# Side-chain substitutions in a nanobody against a streptococcal glycosyltransferase

The surface this nanobody covers on its target, a Streptococcus glycosyltransferase family 2 protein, consists of a beta strand, the start of the loop after it and parts of two helices. It offers exposed backbone, charged side chains and small nonpolar patches.

Target sequence: MKNELISIIVPIYNVENYLRMCLDSIQNQTYTNFECLLINDGSLDNSAEICREYAAKDSRFRYFEKENGGVSSARNLGIERSEGVYITFVDSDDWVEPDYLEVLYSTIVQEKADISVSTYKQFNTKENCWYLHSFQRGYESAFLKMMN

Starting nanobody (VHH): QVQLQESGGGLVQAGGSLRLSCAASGRTSSANEMGWFRQAPGKEREFVATIKVNGGITYYTDSVKGRFTISRDNAKNTVYLQMNSLKPDDTAVYYCAAFAEEDEDGPDYEFTWYWGQGTQVTVSS

Predicted complex (target, then binder):
């Protein structure tokens, strides 16, 4: 249970100046059992080259290309291709604290253990998925649990 | 699937030269970049040099610039690494690598690195 796979979905469009900081913050997470889906939404800058570099040095990064369709289409592709028990989104022009995944995971486990506290669970159109609105230090994120 | 086979490794004295070759087979048309990475004992695999299939743009890690040259024979799907002025710090297993589509389904292709089995390069002082 403590070592469940988390899928991090990173939509990418023309973010060459920010992307390395974002991906470094993901690579250095204290919760290590993750995959990071890099969804290149048709970038025209060096974003693709940066993604390729990270995919080479760390097999947890998985790289996808698609024609530009906007952030929602990139997130949907990431959900479709994710293999994690839980899903979270990280903006490619931002960065996360080293304990970001650990804190989110602990929050989900606590909320599941206390049914009287209430939490939001939302099925998306891609069957058996959950949204959890969870607290993060200075960041907003949606966590999804895939129903088995 | 792209398949890669390295050759040309061996033992050489410091200051010497070696030329590595990598022959690609299988789904070679799916590769958009090829090159070399290396891994010394107890260290992580590191980038050495790559060449883009289209346009031939080359990239080198700083420690090999001016000493190593990557080239590609388009007709043979073969990539070469000419290593000159070798130093003991260049001792490693050298892996050929190709960045290629994992699947040819639609416009949302997944790309990944494919790796050869490696060839040992040993530079004695």
């Amino acid at each position: 249970m403590k070592n469940e796979l988390i899928s991090i979905i990173v939509p990418i469009y023309n973010v060459e100046n920010y992307l390395r900081m974002c991906l470094d913050s993901i690579q250095n997470q204290t919760y290590t059992n993750f995959e990071c889906l890099l969804i290149n939404d048709g970038s025209l800058d060096n974003s693709a080259e940066i993604c390729r570099e990270y995919a080479a040095k760390d097999s947890r990064f998985r790289y996808f290309e698609k024609e530009n369709g906007g952030v929602s289409s990139a997130r949907n592709l990431g959900i479709e291709r994710s293999e994690g028990v839980y899903i979270t989104f990280v903006d490619s022009d931002d960065w996360v604290e080293p304990d970001y995944l650990e804190v989110l995971y602990s929050t989900i486990v606590q909320e599941k253990a206390d049914i009287s506290v209430s939490t939001y669970k939302q099925f998306n159109t891609k069957e058996n998925c959950w949204y959890l609105h969870s607290f993060q230090r200075g960041y907003e994120s949606a966590f999804l649990k895939m129903m088995n | 699937q792209v398949q890669l086979q390295e050759s040309g490794g061996g033992l050489v004295q410091a200051g010497g030269s070696l030329r590595l070759s990598c022959a690609a087979s299988g789904r070679t048309s799916s590769a958009n970049e090829m090159g070399w990475f290396r891994q010394a004992p107890g260290k992580e695999r590191e980038f050495v040099a790559t060449i883009k299939v289209n346009g031939g743009i080359t990239y080198y890690t700083d420690s090999v610039k001016g000493r190593f040259t990557i080239s590609r024979d388009n007709a043979k799907n073969t990539v070469y690494l000419q290593m000159n002025s070798l130093k003991p710090d260049d001792t490693a297993v050298y892996y050929c690598a190709a960045f290629a589509e994992e699947d040819e389904d639609g416009p949302d292709y997944e790309f990944t690195w494919y790796w050869g089995q490696g060839t040992q390069v040993t530079v004695s002082s």

Residues are numbered sequentially along each chain, not by an antibody scheme. Every structure and every verdict on binding here comes from computation, not measurement. Each mutant makes one substitution in the running best nanobody, initially the starting design, and is compared with it.

1. What does p.Glu110Trp do to a CDR3 position that forms a salt bridge with target Arg62 and rests against target Phe64? Prediction: Affinity is much lower, and the model finds no reliable binding arrangement. Tryptophan cannot replace the charge pairing, and its bulk may fit poorly beside the strand.

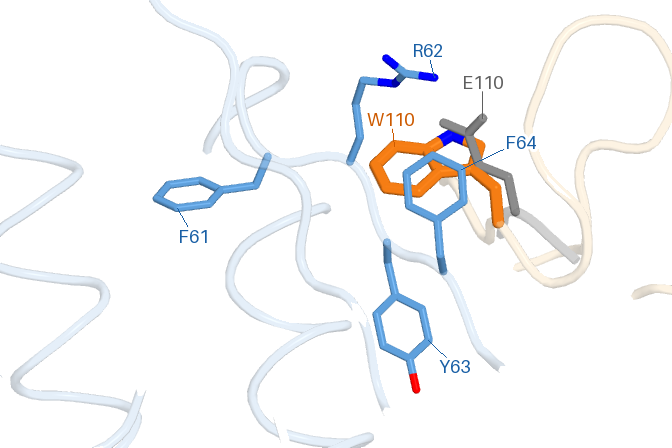
Close-up of p.Glu110Trp laid onto the earlier pose, with the old side chain gray, the new one orange and target residues, including Arg62 and Phe64, blue. These views use one predicted model apiece and draw its polar contacts as dashes; some don't hold up in repeat predictions, and the text doesn't count them.

2. Binder Phe99, in CDR3, lies against target Arg52 and Tyr63. What happens when p.Phe99Tyr adds a hydroxyl to its ring? Prediction: The mutant has far lower predicted affinity and cannot be placed with confidence. In this design, the added polar group may be hard to accommodate.

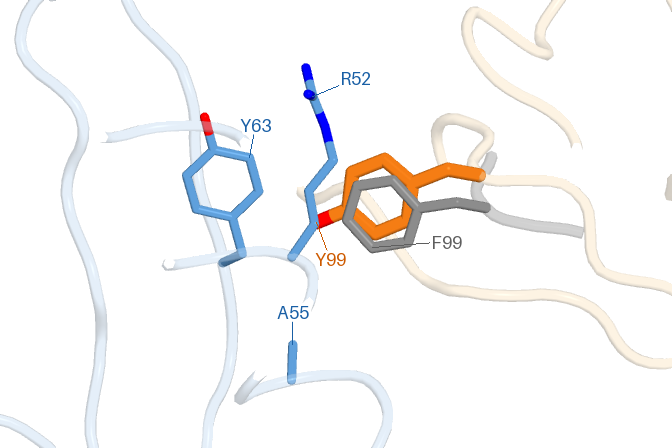
The p.Phe99Tyr substitution beside target Arg52, Ala55 and Tyr63.

3. What if p.Phe99Lys puts a flexible, charged chain in place of that same ring? Prediction: Computed affinity is much lower, with no dependable complex. A likely reason is that lysine removes aromatic packing while bringing positive charge toward target Arg52.

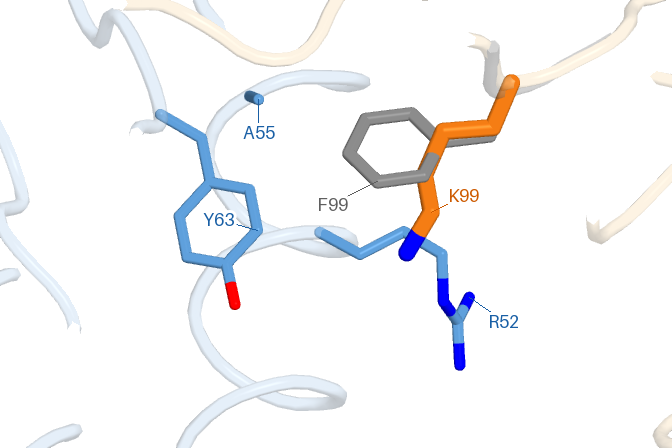
The p.Phe99Lys mutant laid onto the earlier pose, with target Arg52, Ala55 and Tyr63.

4. Binder Trp113, in CDR3, hydrogen-bonds to the backbone of target Arg52 and covers Arg52, Ala55 and Ala56 on that helix. How does p.Trp113Tyr compare? Prediction: Modelled affinity falls far lower, and the docking is uncertain. Tyrosine probably cannot reproduce both the indole's broad face and the position of its hydrogen-bond donor.

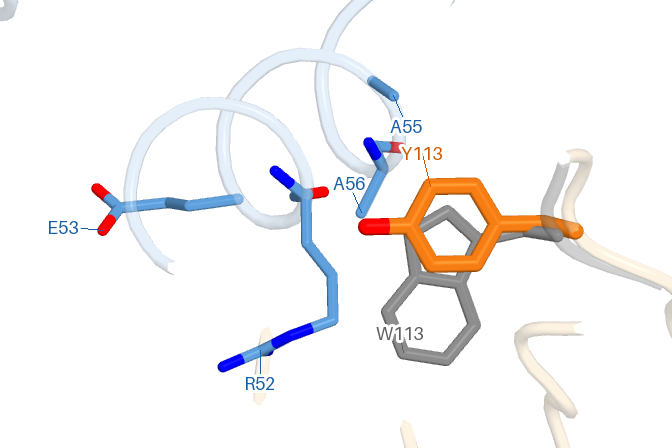
The p.Trp113Tyr mutant overlaid on the earlier pose, near target Arg52, Ala55 and Ala56.

5. How does p.Glu110Val fare, with a small branched side chain replacing the glutamate that meets target Arg62 and Phe64? Prediction: Affinity comes out much lower, and no convincing pose emerges. That both small and large uncharged replacements do poorly suggests the salt bridge matters.

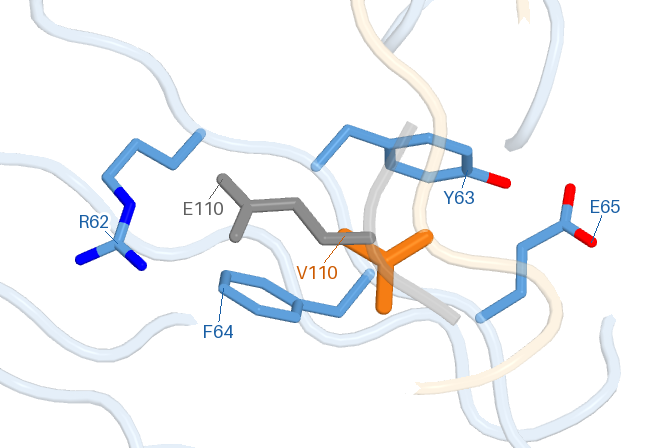
The p.Glu110Val mutant laid onto the earlier pose, along target Arg62 to Glu65.

6. Binder Pro107, in CDR3, has no consistent contact with the target. What follows from p.Pro107Gly? Prediction: Expected affinity is higher, and this mutant becomes the running best. Gly107 only grazes target Glu65, Lys66 and Glu67, so direct contacts explain little. Removing proline's backbone constraint may let the loop settle more comfortably.

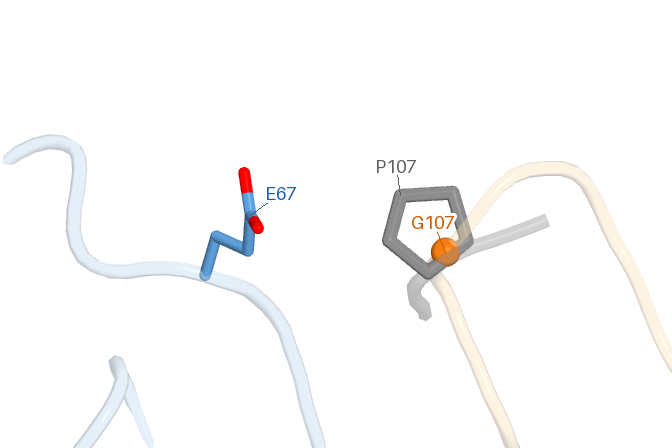
The p.Pro107Gly substitution near target Glu67.

7. Binder Glu33, in CDR1, forms a salt bridge with target Arg52. What is the effect of p.Glu33Leu? Prediction: The result is much lower computed affinity, without a trustworthy pose. Leucine presumably leaves the arginine short of a countercharge among the binder's aromatic rings.

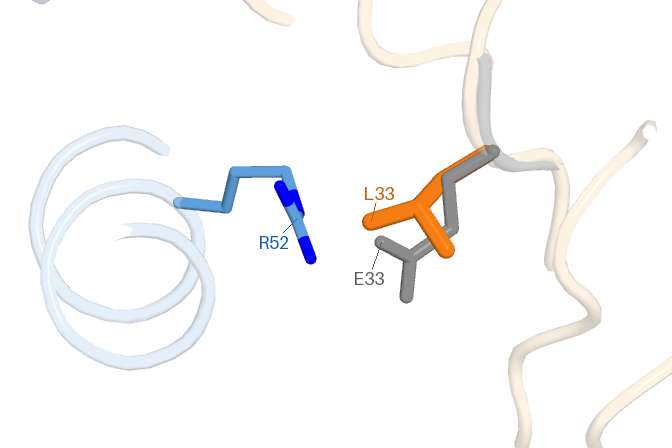
The p.Glu33Leu mutant overlaid on the earlier pose, with target Arg52.

8. Binder Asp108, in CDR3, began with a salt bridge to target Arg81. In the running best it makes a backbone hydrogen bond to that arginine and touches target Leu77. What does p.Asp108Ile bring? Prediction: Modelled affinity is higher, and the substitution is carried forward with Gly107. Ile108 keeps the Leu77 contact without the hydrogen bond. A nonpolar side chain probably suits the leucine better than a carboxylate does.

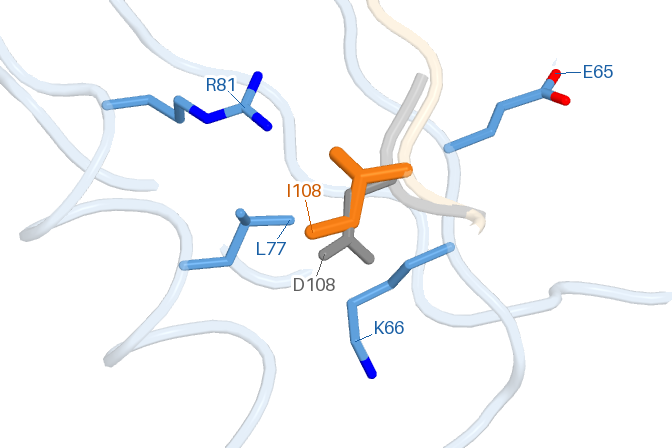
The p.Asp108Ile substitution among target Glu65, Lys66, Leu77 and Arg81.

9. Binder Phe99 still lies against target Arg52 and Tyr63. What does p.Phe99Tyr do in the present running best? Prediction: This time predicted affinity is higher, and Tyr99 is kept. It stays against Arg52 but no longer against Tyr63, and binder Lys52, in CDR2, loses its salt bridge with target Glu49. These contacts do not explain the gain. The contrast with mutant 2 suggests that binder Gly107, Ile108 or both change how the loop accommodates tyrosine.

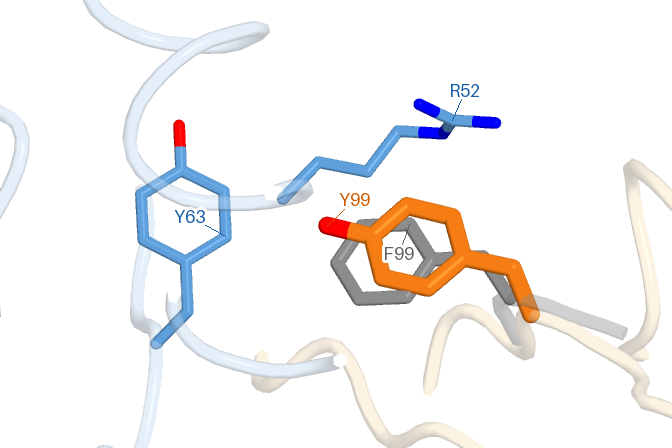
The p.Phe99Tyr substitution with target Arg52 and Tyr63.

10. Binder Phe111, in CDR3, shares a backbone-to-backbone hydrogen bond with target Tyr63 and leans on target Tyr63 and Glu65. What comes of p.Phe111Tyr? Prediction: Computed affinity is essentially unchanged, so the running best retains Phe111. Tyrosine preserves those contacts and adds a hydrogen bond to Glu65, which may merely repay the cost of displacing water.

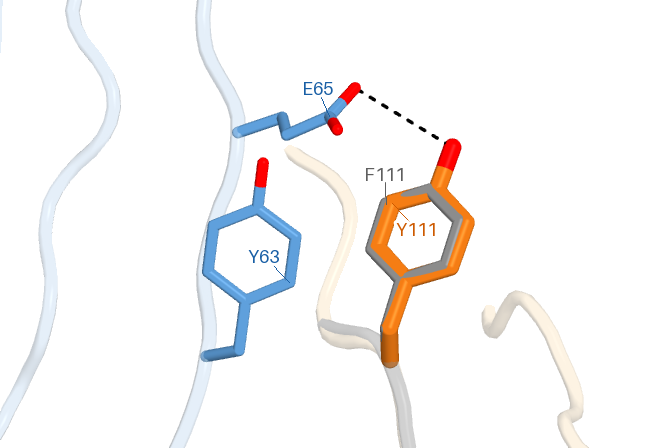
The p.Phe111Tyr substitution beside target Tyr63 and Glu65.

11. How does p.Trp113His fare, shrinking the ring that covers target Arg52, Ala55 and Ala56? Prediction: Affinity is modelled as much lower. His113 hydrogen-bonds to the target backbone at Ala56 instead of Arg52, and touches target Ala56 and Ser59. Binder Lys52 regains its salt bridge with target Glu49, but binder framework residue Trp115 loses contact with Ala56. Poorer coverage of the helix probably outweighs the recovered charge pair.

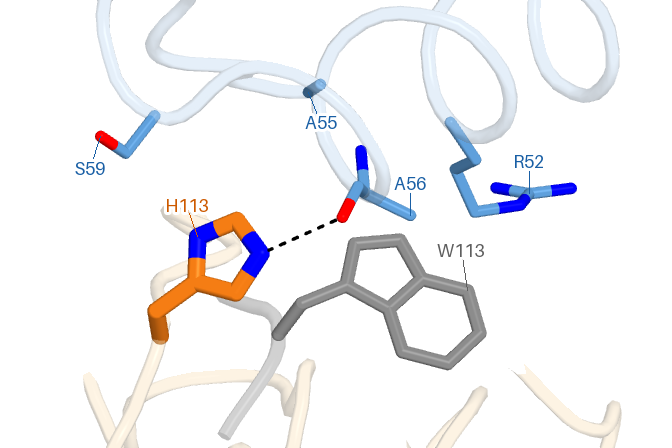
The p.Trp113His substitution with target Arg52, Ala55, Ala56 and Ser59.

12. Binder Tyr109, in CDR3, hydrogen-bonds through its backbone to the backbone of target Glu65. What happens with p.Tyr109Asp? Prediction: Expected affinity is far lower, and the binder's placement is unresolved. A backbone contact alone does not explain this. Aspartate may be repelled by Glu65, or may disfavor the extended shape needed for strand pairing.

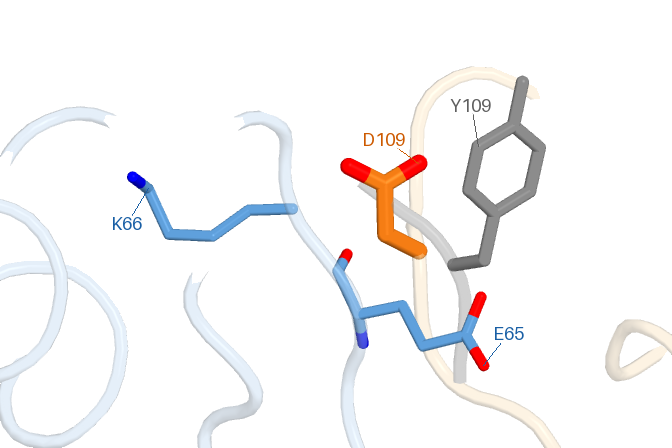
The p.Tyr109Asp substitution near target Glu65 and Lys66.

13. What does p.Trp113Arg do, placing a positive side chain where the indole meets target Arg52, Ala55 and Ala56? Prediction: It gives much lower computed affinity. The binder shifts, with Arg113 hydrogen-bonding to the backbone of target Ala55 and touching target Ser59. Binder Phe47 now meets target Lys57, binder Tyr99 bonds to the backbone of target Ala56, and binder Lys52 leaves target Arg52 to pair with target Glu49. However, binder Glu33 loses its salt bridge to target Arg52, and binder Phe37 comes away from Ala56. The new contacts apparently cannot replace the original grip on the helix.

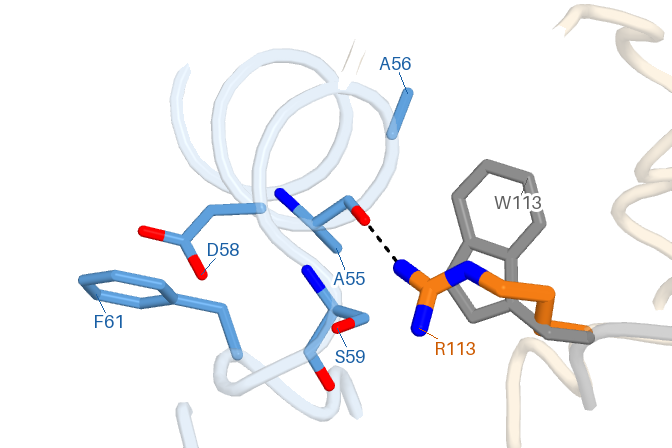
The p.Trp113Arg substitution, with the old binder laid onto the new pose, near target Ala55, Ala56 and Ser59.

14. Binder Tyr99 rests against target Arg52. How does p.Tyr99Leu compare? Prediction: With leucine, modelled affinity is far lower. Leu99 still touches the arginine, but binder Trp113 no longer packs against it. A ring at binder position 99 may help organize this cluster.

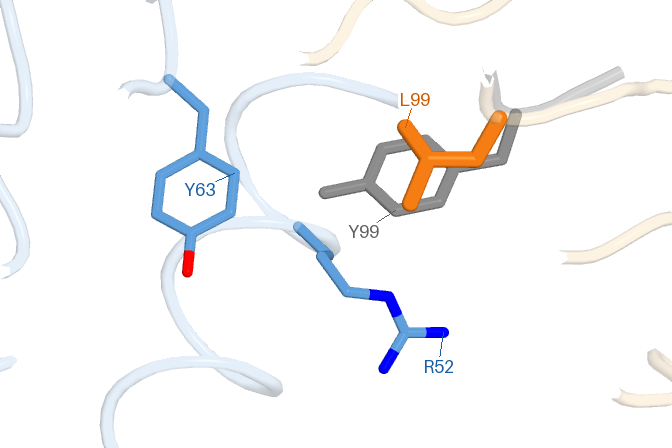
The p.Tyr99Leu substitution beside target Arg52 and Tyr63.

15. What is the effect of p.Trp113Phe, which replaces the indole that covers the target helix and bonds to its backbone at Arg52? Prediction: Affinity is computed to be much lower, and no credible pose is found. Phenylalanine is smaller and has no side-chain hydrogen-bond donor, and both losses probably contribute.

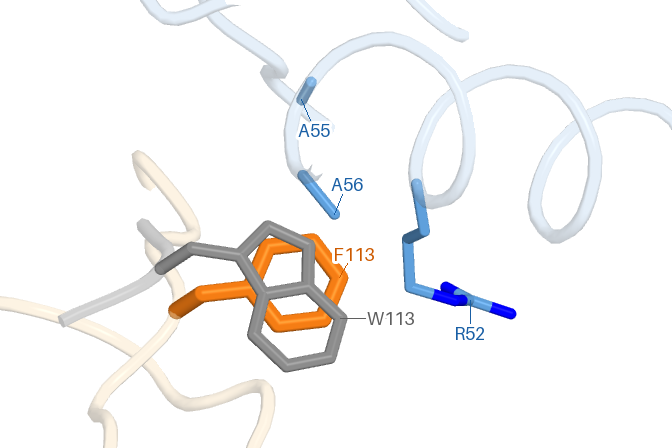
The p.Trp113Phe substitution with target Arg52, Ala55 and Ala56.

The best design overall is mutant 9, which carries p.Pro107Gly, p.Asp108Ile and p.Phe99Tyr. Its predicted affinity is much higher than that of the starting design, and its interface is modelled with confidence.

Final sequence: QVQLQESGGGLVQAGGSLRLSCAASGRTSSANEMGWFRQAPGKEREFVATIKVNGGITYYTDSVKGRFTISRDNAKNTVYLQMNSLKPDDTAVYYCAAYAEEDEDGGIYEFTWYWGQGTQVTVSS

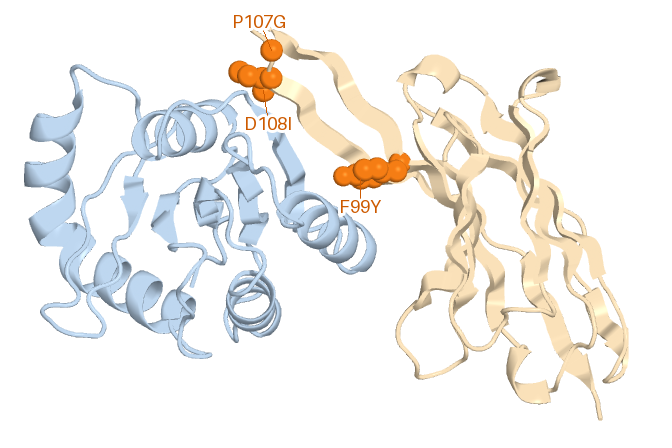
The whole final complex, with the target pale blue, the binder pale orange and side chains that differ from the start as orange spheres.

At the target helix bearing Arg52, the predictions favor a binder with acidic Glu33, an aromatic ring at position 99 and tryptophan at 113. Tyrosine is preferred at 99 once Gly107 and Ile108 are present, but not in the starting loop. Binder framework residues Phe37 and Trp115 also cover target Ala56, though neither is varied here.

Along the target strand, the predictions favor backbone pairing through binder Tyr109 and Phe111, with tyrosine about as good at 111, and binder Glu110 facing target Arg62. Nearby, they favor flexible glycine at binder position 107 and nonpolar isoleucine at 108 against target Leu77. Binder Glu104, also untested, pairs with target Arg81 in the final model. The changes to avoid, on these predictions, are hydrophobic replacements for binder Glu33 or Glu110, lysine or leucine at 99, aspartate at 109, and smaller rings or arginine at 113.